Q: The target is a type II toxin-antitoxin system PemK/MazF family toxin from Nocardia.

Target sequence: MLILGRVERIVLVVGHDTVSESRNDVLCVQVQQAAGKESLLAVHVSSPVEGFARAVTVAPIPKTSFVEQLGQLDAMVMEQVDTALRATLDL

Starting minibinder: SSAAERAALVRFLREVARRAEAGELRAFFSDPENRRRFEEMQREHVRVLRARGGVSESSLPPNRVYVISERGSFESLEEFLAYVRSSIRILSQ

All structures and binding changes here are computed predictions, not laboratory measurements.

In the first trial, is the binder replacement p.Val65Arg likely to hurt the interaction?

A: Yes, predicted binding falls sharply. In the binder's strand, Val65 rests against target Pro48, Leu70 and Leu73. The arginine variant cannot be placed reliably on the target, so its contacts offer no explanation. The starting design remains the parent, on which the next trial builds.

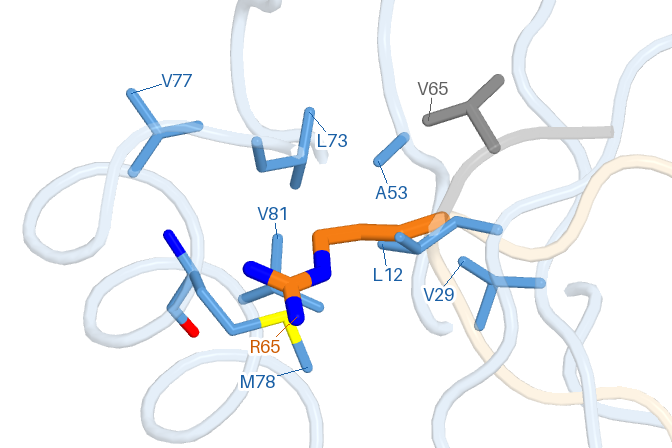
p.Val65Arg laid onto the parent's pose, with the old side chain gray, the new one orange, and target residues including Leu12, Leu73 and Met78 blue. Each close-up shows one of several predicted models, with close polar atoms joined by dashes; some don't hold up in repeat predictions, and the text doesn't count them.

Q: Does the p.Gly53Ser variant gain or lose affinity?

A: It gains predicted affinity and becomes the parent. Gly53, in the binder's third helix, only grazes target Val67, Glu68 and Gln69. Serine lies against that glutamate and hydrogen-bonds to the backbone of target Val67, suggesting that a small polar side chain makes use of otherwise empty space.

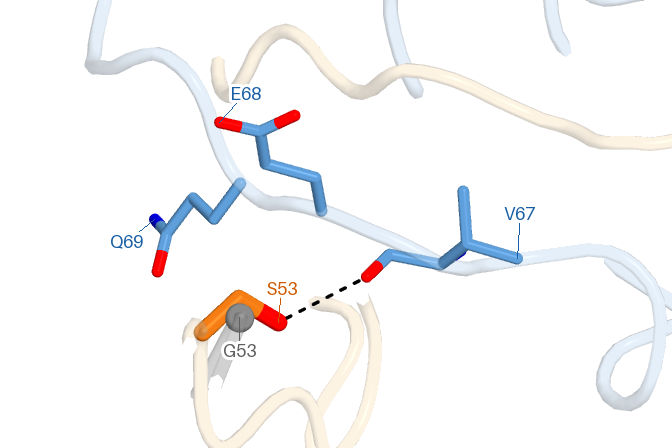
p.Gly53Ser beside target Val67, Glu68 and Gln69.

Q: If the parent acquires p.Val67Arg, which way does binding move?

A: Upward, in the prediction, so the replacement is carried forward. This strand position keeps its backbone hydrogen bonds to target Val67 and Glu68, while arginine adds contact with target Ile10 and a salt bridge to target Glu68. A long, positive side chain plausibly suits the acidic surroundings.

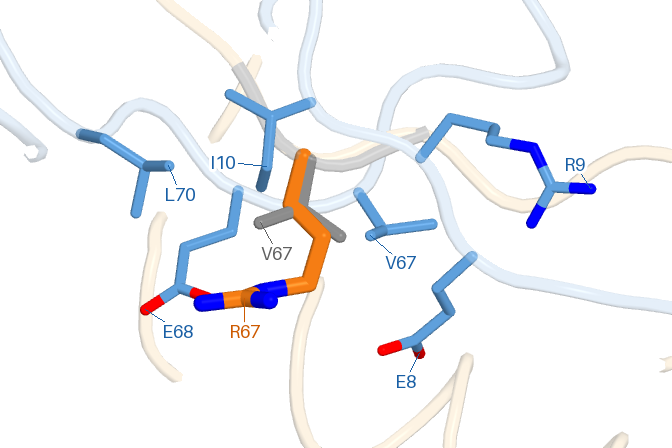
p.Val67Arg among target Glu8, Ile10, Val67 and Glu68.

Q: What is the binding consequence of p.Ser53Gly together with p.Ile68Leu?

A: Reduced predicted binding, and the parent stays. Glycine gives up the helix's contact with target Glu68. In the strand, leucine touches the same target residues as isoleucine: Arg9, Val11, Ile61, Ser65 and Phe66. Undoing the helpful serine may contribute, but the two effects cannot be separated.

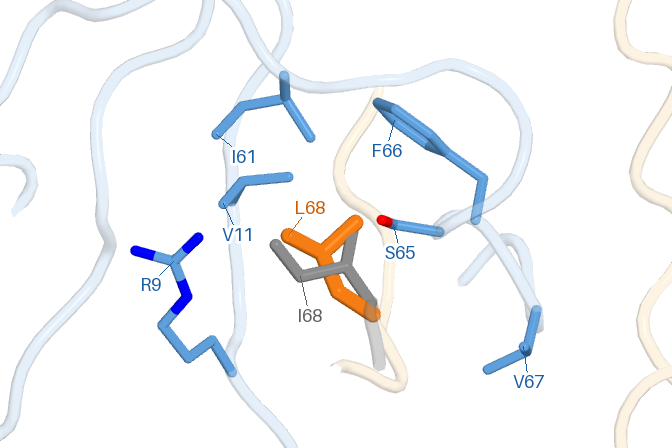
p.Ile68Leu with target Arg9, Val11, Ile61 and Phe66.

Q: How would you characterise the effect of p.Ile68His alone?

A: Unfavourable: modelled binding suffers, so isoleucine stays. Histidine keeps the same neighbours and even adds a hydrogen bond to target Ser65. That bond may not repay the cost of placing a polar ring against hydrophobic target Val11, Ile61 and Phe66.

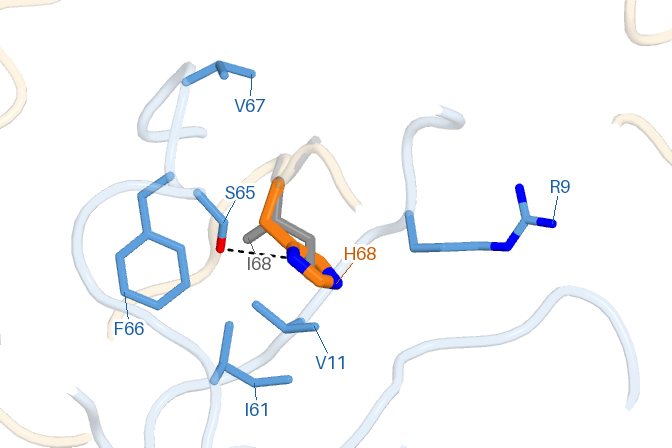
p.Ile68His with target Val11, Ile61, Ser65 and Phe66.

Q: Would a variant with p.Arg64Gly and p.Arg71Gly bind better or worse than the parent?

A: Far worse, by prediction, and neither is kept. Binder position 64 retains its backbone pairing with target Val13 but loses its packing and hydrogen bond with target Gln72. Removing binder Arg71 eliminates a positive charge near target Arg6, which might have been a relief. However, glycines also make a strand more flexible, so either replacement could contribute.

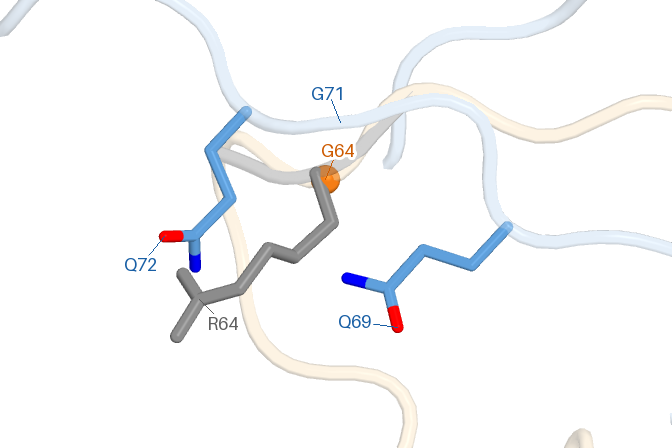
p.Arg64Gly near target Gln69, Gly71 and Gln72.

Q: Is p.Val46Trp likely to hurt the interaction?

A: Yes, the predicted loss is large, and valine stays. From the binder's third helix, Val46 touches target Val67; tryptophan also reaches target Thr64 and Ser65. More contact need not mean a better fit, and the bulky ring may crowd a target segment that also pairs with the binder's strand.

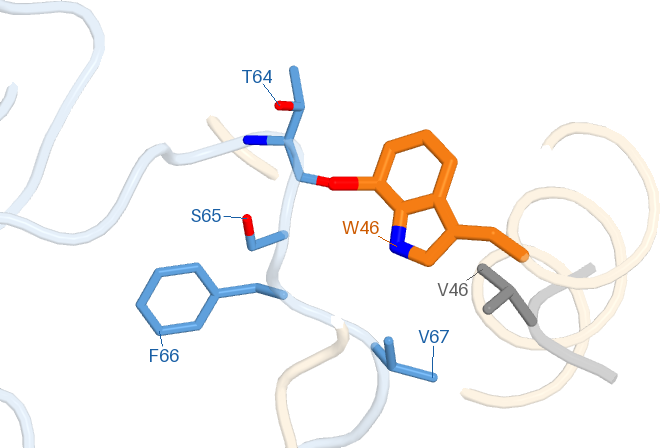
p.Val46Trp beside target Thr64, Ser65 and Val67.

Q: Does combining p.Leu13Ala and p.Leu60Val gain or lose affinity?

A: Neither; predicted affinity is about the same, and the parent is retained. Position 13, in the binder's first helix, has no consistent contact with the target before or after. At binder loop position 60, valine loses target Lys63 but still meets target Val26 and Phe66, which may be the contacts that matter more.

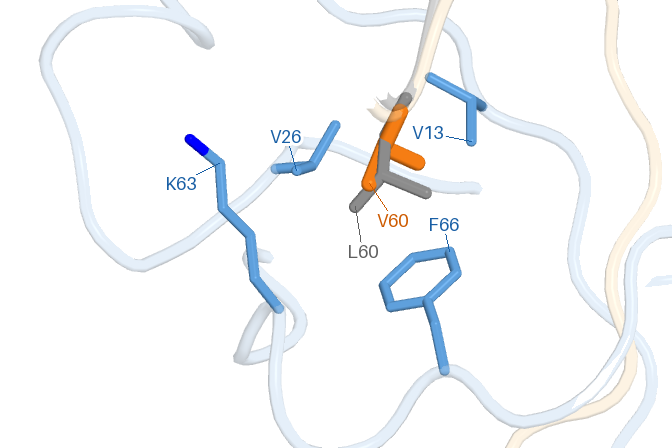
p.Leu60Val with target Val26, Lys63 and Phe66.

Q: If the parent acquires p.Val65Phe, where does binding go?

A: Probably nowhere: the prediction stays roughly flat, and phenylalanine is not adopted. The ring keeps valine's contacts with target Pro48 and Leu73 and reaches further, including to target Leu12, Val31, Val45 and Val49. There seems to be room here, though filling it with hydrophobic bulk brings no clear benefit.

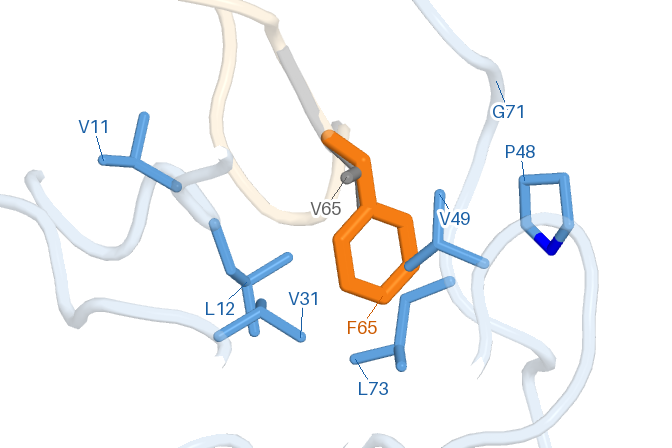
p.Val65Phe among target Leu12, Val31, Pro48, Val49 and Leu73.

Q: Summarise the binding consequence of p.Gln42Ala.

A: Reduced binding is predicted, so glutamine stays. From the binder's third helix, Gln42 hydrogen-bonds to the backbone of target Arg6. Alanine only brushes that residue and has no side-chain amide to make the bond, which probably accounts for the loss.

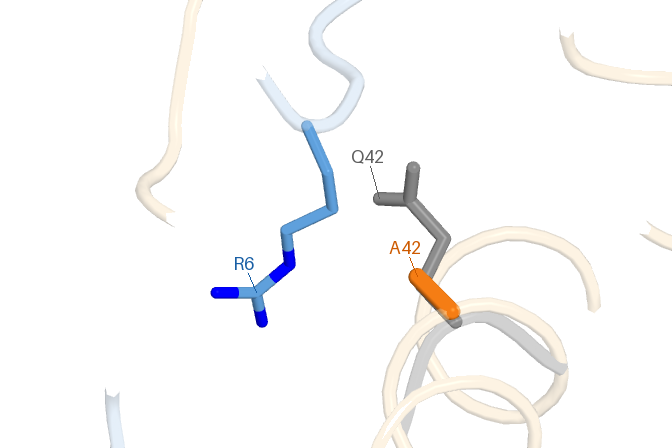
p.Gln42Ala beside target Arg6, with the old binder laid onto the new pose.

Q: Characterise the effect of p.Arg67Gly.

A: Unfavourable: computed binding weakens, and arginine is retained. The backbone pairing survives, but the salt bridge to target Glu68 disappears, along with packing against target Glu8, Ile10, Val67 and Leu70. With the earlier gain over valine, this suggests the side chain matters in its own right.

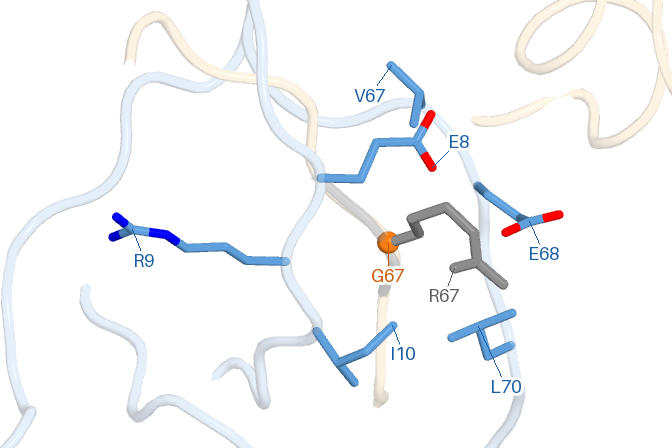
p.Arg67Gly with target Glu8, Ile10, Glu68 and Leu70.

Q: Would p.Tyr66Ser plus p.Arg67Tyr bind better or worse than the parent?

A: Much worse, according to the prediction, so both are dropped. In the parent's strand, Tyr66 lies against target Val13, Phe66 and Gln69, while Arg67 supplies its salt bridge. Losing that ring or that charge could be costly, but the variant's placement is too uncertain to say which contacts survive.

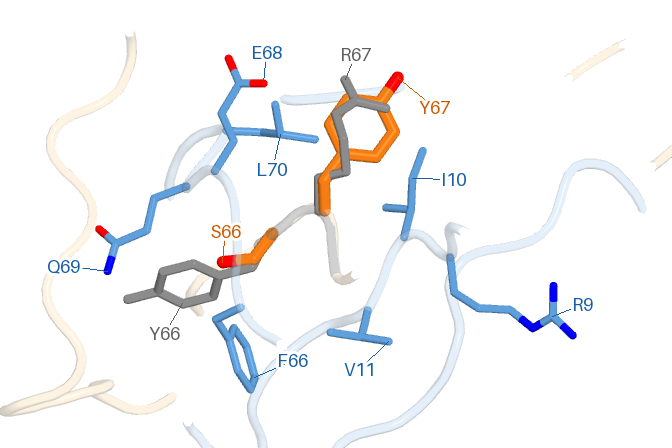
p.Tyr66Ser and p.Arg67Tyr near target Ile10, Phe66, Glu68 and Gln69.

Q: Are p.Pro62Arg and p.Phe74Trp together likely to hurt the interaction?

A: No, predicted binding stays about level, and the parent is unchanged. Where the binder's loop proline only skims the surface, arginine hydrogen-bonds to the backbone of target Val14 and forms a salt bridge with target Asp82. In the strand, tryptophan keeps phenylalanine's contact with target Val7 and trades target Leu4 for Ile3. The replacements could each be neutral, or could offset one another.

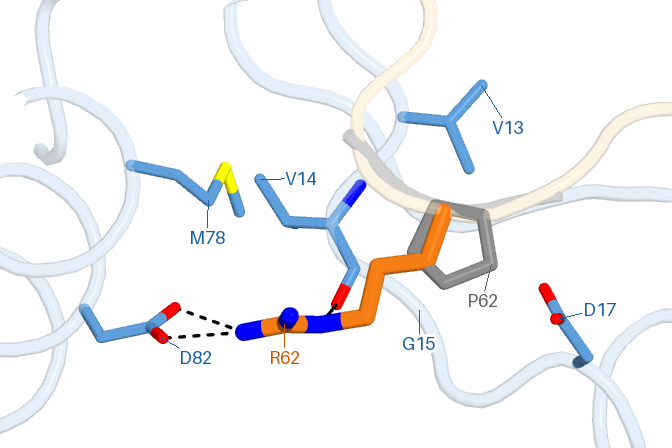
p.Pro62Arg with target Val14, Asp17, Met78 and Asp82.

Q: Does a variant carrying p.Glu39Asp and p.Val65Arg gain or lose affinity?

A: It gains predicted affinity, and both replacements enter the parent. Position 39, in the binder's third helix, makes no lasting target contact with either side chain. Binder Arg65 keeps valine's backbone pairing, runs along target Leu12, Val31, Val45 and Leu73, and hydrogen-bonds to the backbone of target Ser46, Ser47 and Val49. Elsewhere, binder Arg35 gains a hydrogen bond to the backbone of target Leu4, and binder Arg64 to target Gln69.

Arginine's hydrocarbon stem and polar tip may offer something phenylalanine cannot. Yet p.Val65Arg alone fares very badly in the starting design. Its value seems to depend on the rest of the binder, which now includes Asp39, Ser53 and Arg67, and neither new replacement can take sole credit.

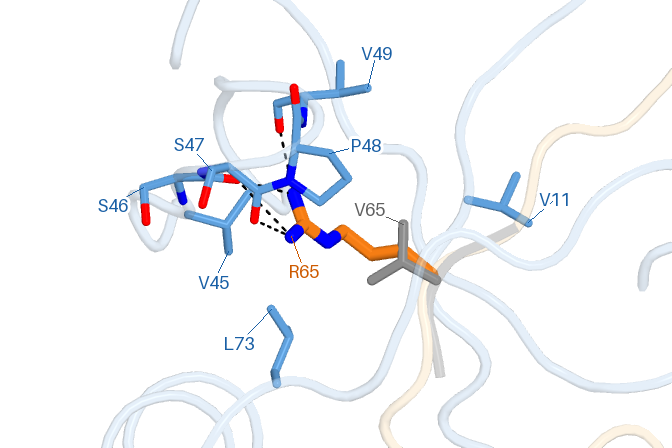
p.Val65Arg among target Val45, Ser46, Ser47, Val49 and Leu73.

Q: If this parent acquires p.Phe74Glu, which way does binding move?

A: Downward, in the prediction, so phenylalanine stays. At the end of the binder's strand, Phe74 pairs with the backbone of target Ile3 and nestles against target Ile3 and Val7. Glutamate holds no stable contact, probably because a charged group is poorly suited to this hydrophobic patch.

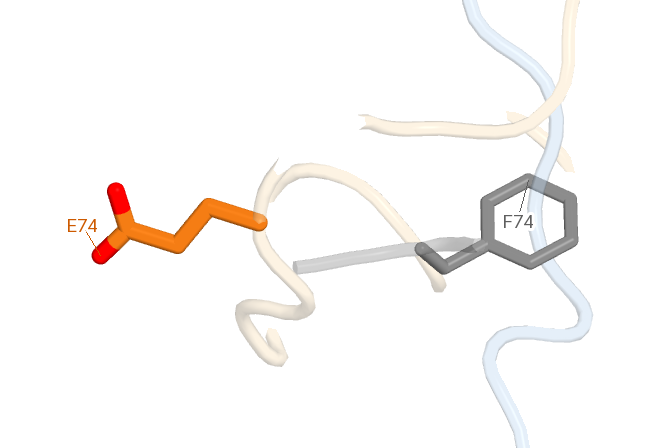
p.Phe74Glu, with the old binder laid onto the new pose and no target residue near enough to draw.

Q: What is the binding consequence of p.Arg50Trp with p.Arg67His?

A: Greatly reduced predicted binding, and neither is kept. Arg50, in the parent's third helix, hydrogen-bonds to the backbone of target Thr64 and leans on target Val67. At binder position 67, a shorter, mostly neutral histidine is unlikely to preserve the salt bridge to target Glu68. No dependable structure of this complex emerges, so the cause remains uncertain.

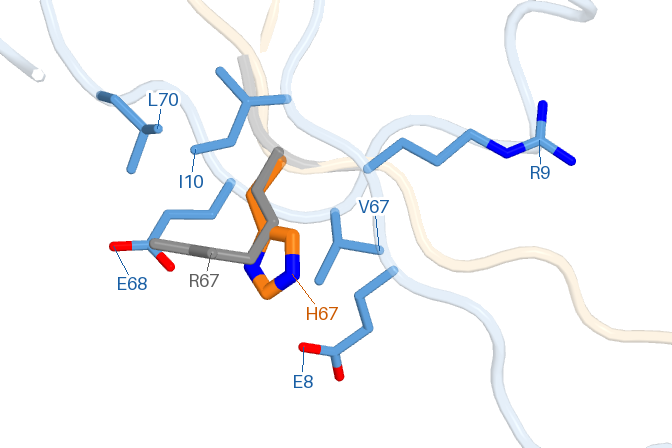
p.Arg67His near target Glu8, Ile10, Val67 and Glu68.

Q: How would you characterise p.Ser69Phe?

A: Unfavourable: expected binding drops, and serine stays. In the binder's strand, Ser69 hydrogen-bonds to target Arg6. Phenylalanine exchanges that bonding for packing against target Arg6, Val7, Glu8 and Val67, while binder His45 loses its hydrogen bond to target Glu8. The ring appears to disrupt polar contacts worth more than the surface it covers.

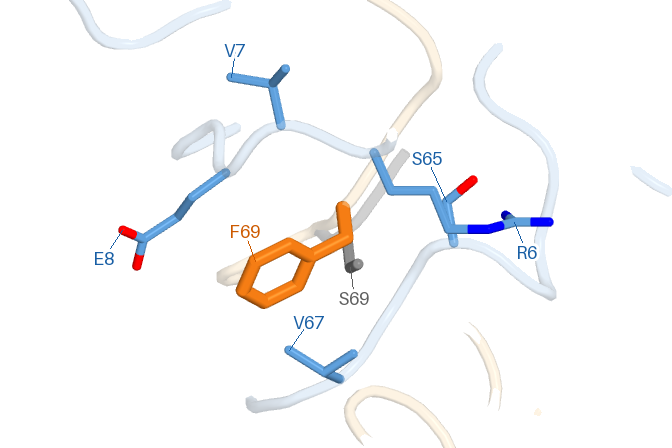
p.Ser69Phe with target Arg6, Val7, Glu8 and Val67.

Q: Which design comes out best overall?

A: The one carrying p.Glu39Asp, p.Gly53Ser, p.Val65Arg and p.Val67Arg. It is predicted to bind far better than the starting design, and its interface is modelled with confidence.

Final sequence: SSAAERAALVRFLREVARRAEAGELRAFFSDPENRRRFDEMQREHVRVLRARSGVSESSLPPNRRYRISERGSFESLEEFLAYVRSSIRILSQ

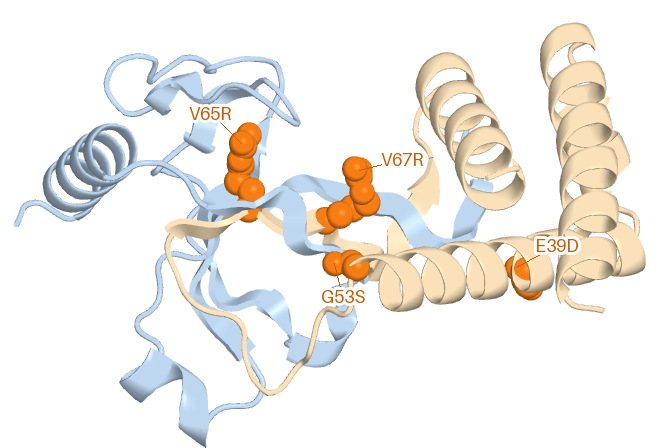
The whole final complex, with the target pale blue, the binder pale orange, and side chains that differ from the start as orange spheres.

Q: What does this target want from a binder?

A: The predictions favour a strand, binder residues 63 to 74, that pairs with the target's backbone and matches each side chain to its surroundings. Binder Tyr66, Ile68 and Phe74 cover hydrophobic patches, Arg67 meets target Glu68, and Arg64 and the small Ser69 supply hydrogen bonds. Binder position 65 accepts valine or phenylalanine, whereas arginine is favoured only alongside the other retained replacements.

In the binder's third helix, they favour Gln42 and Ser53 for hydrogen bonds to the target's backbone, and a compact Val46. Binder Arg50 bonds to that backbone too, although, like Arg64 and Tyr66, it is only replaced as part of a pair, so its importance is less certain.

The predictions argue against bulky rings at binder positions 46 and 69, polar or charged side chains at 68 and 74, and glycine in place of the strand's contacting arginines. Extra contacts alone do not reliably improve predicted binding.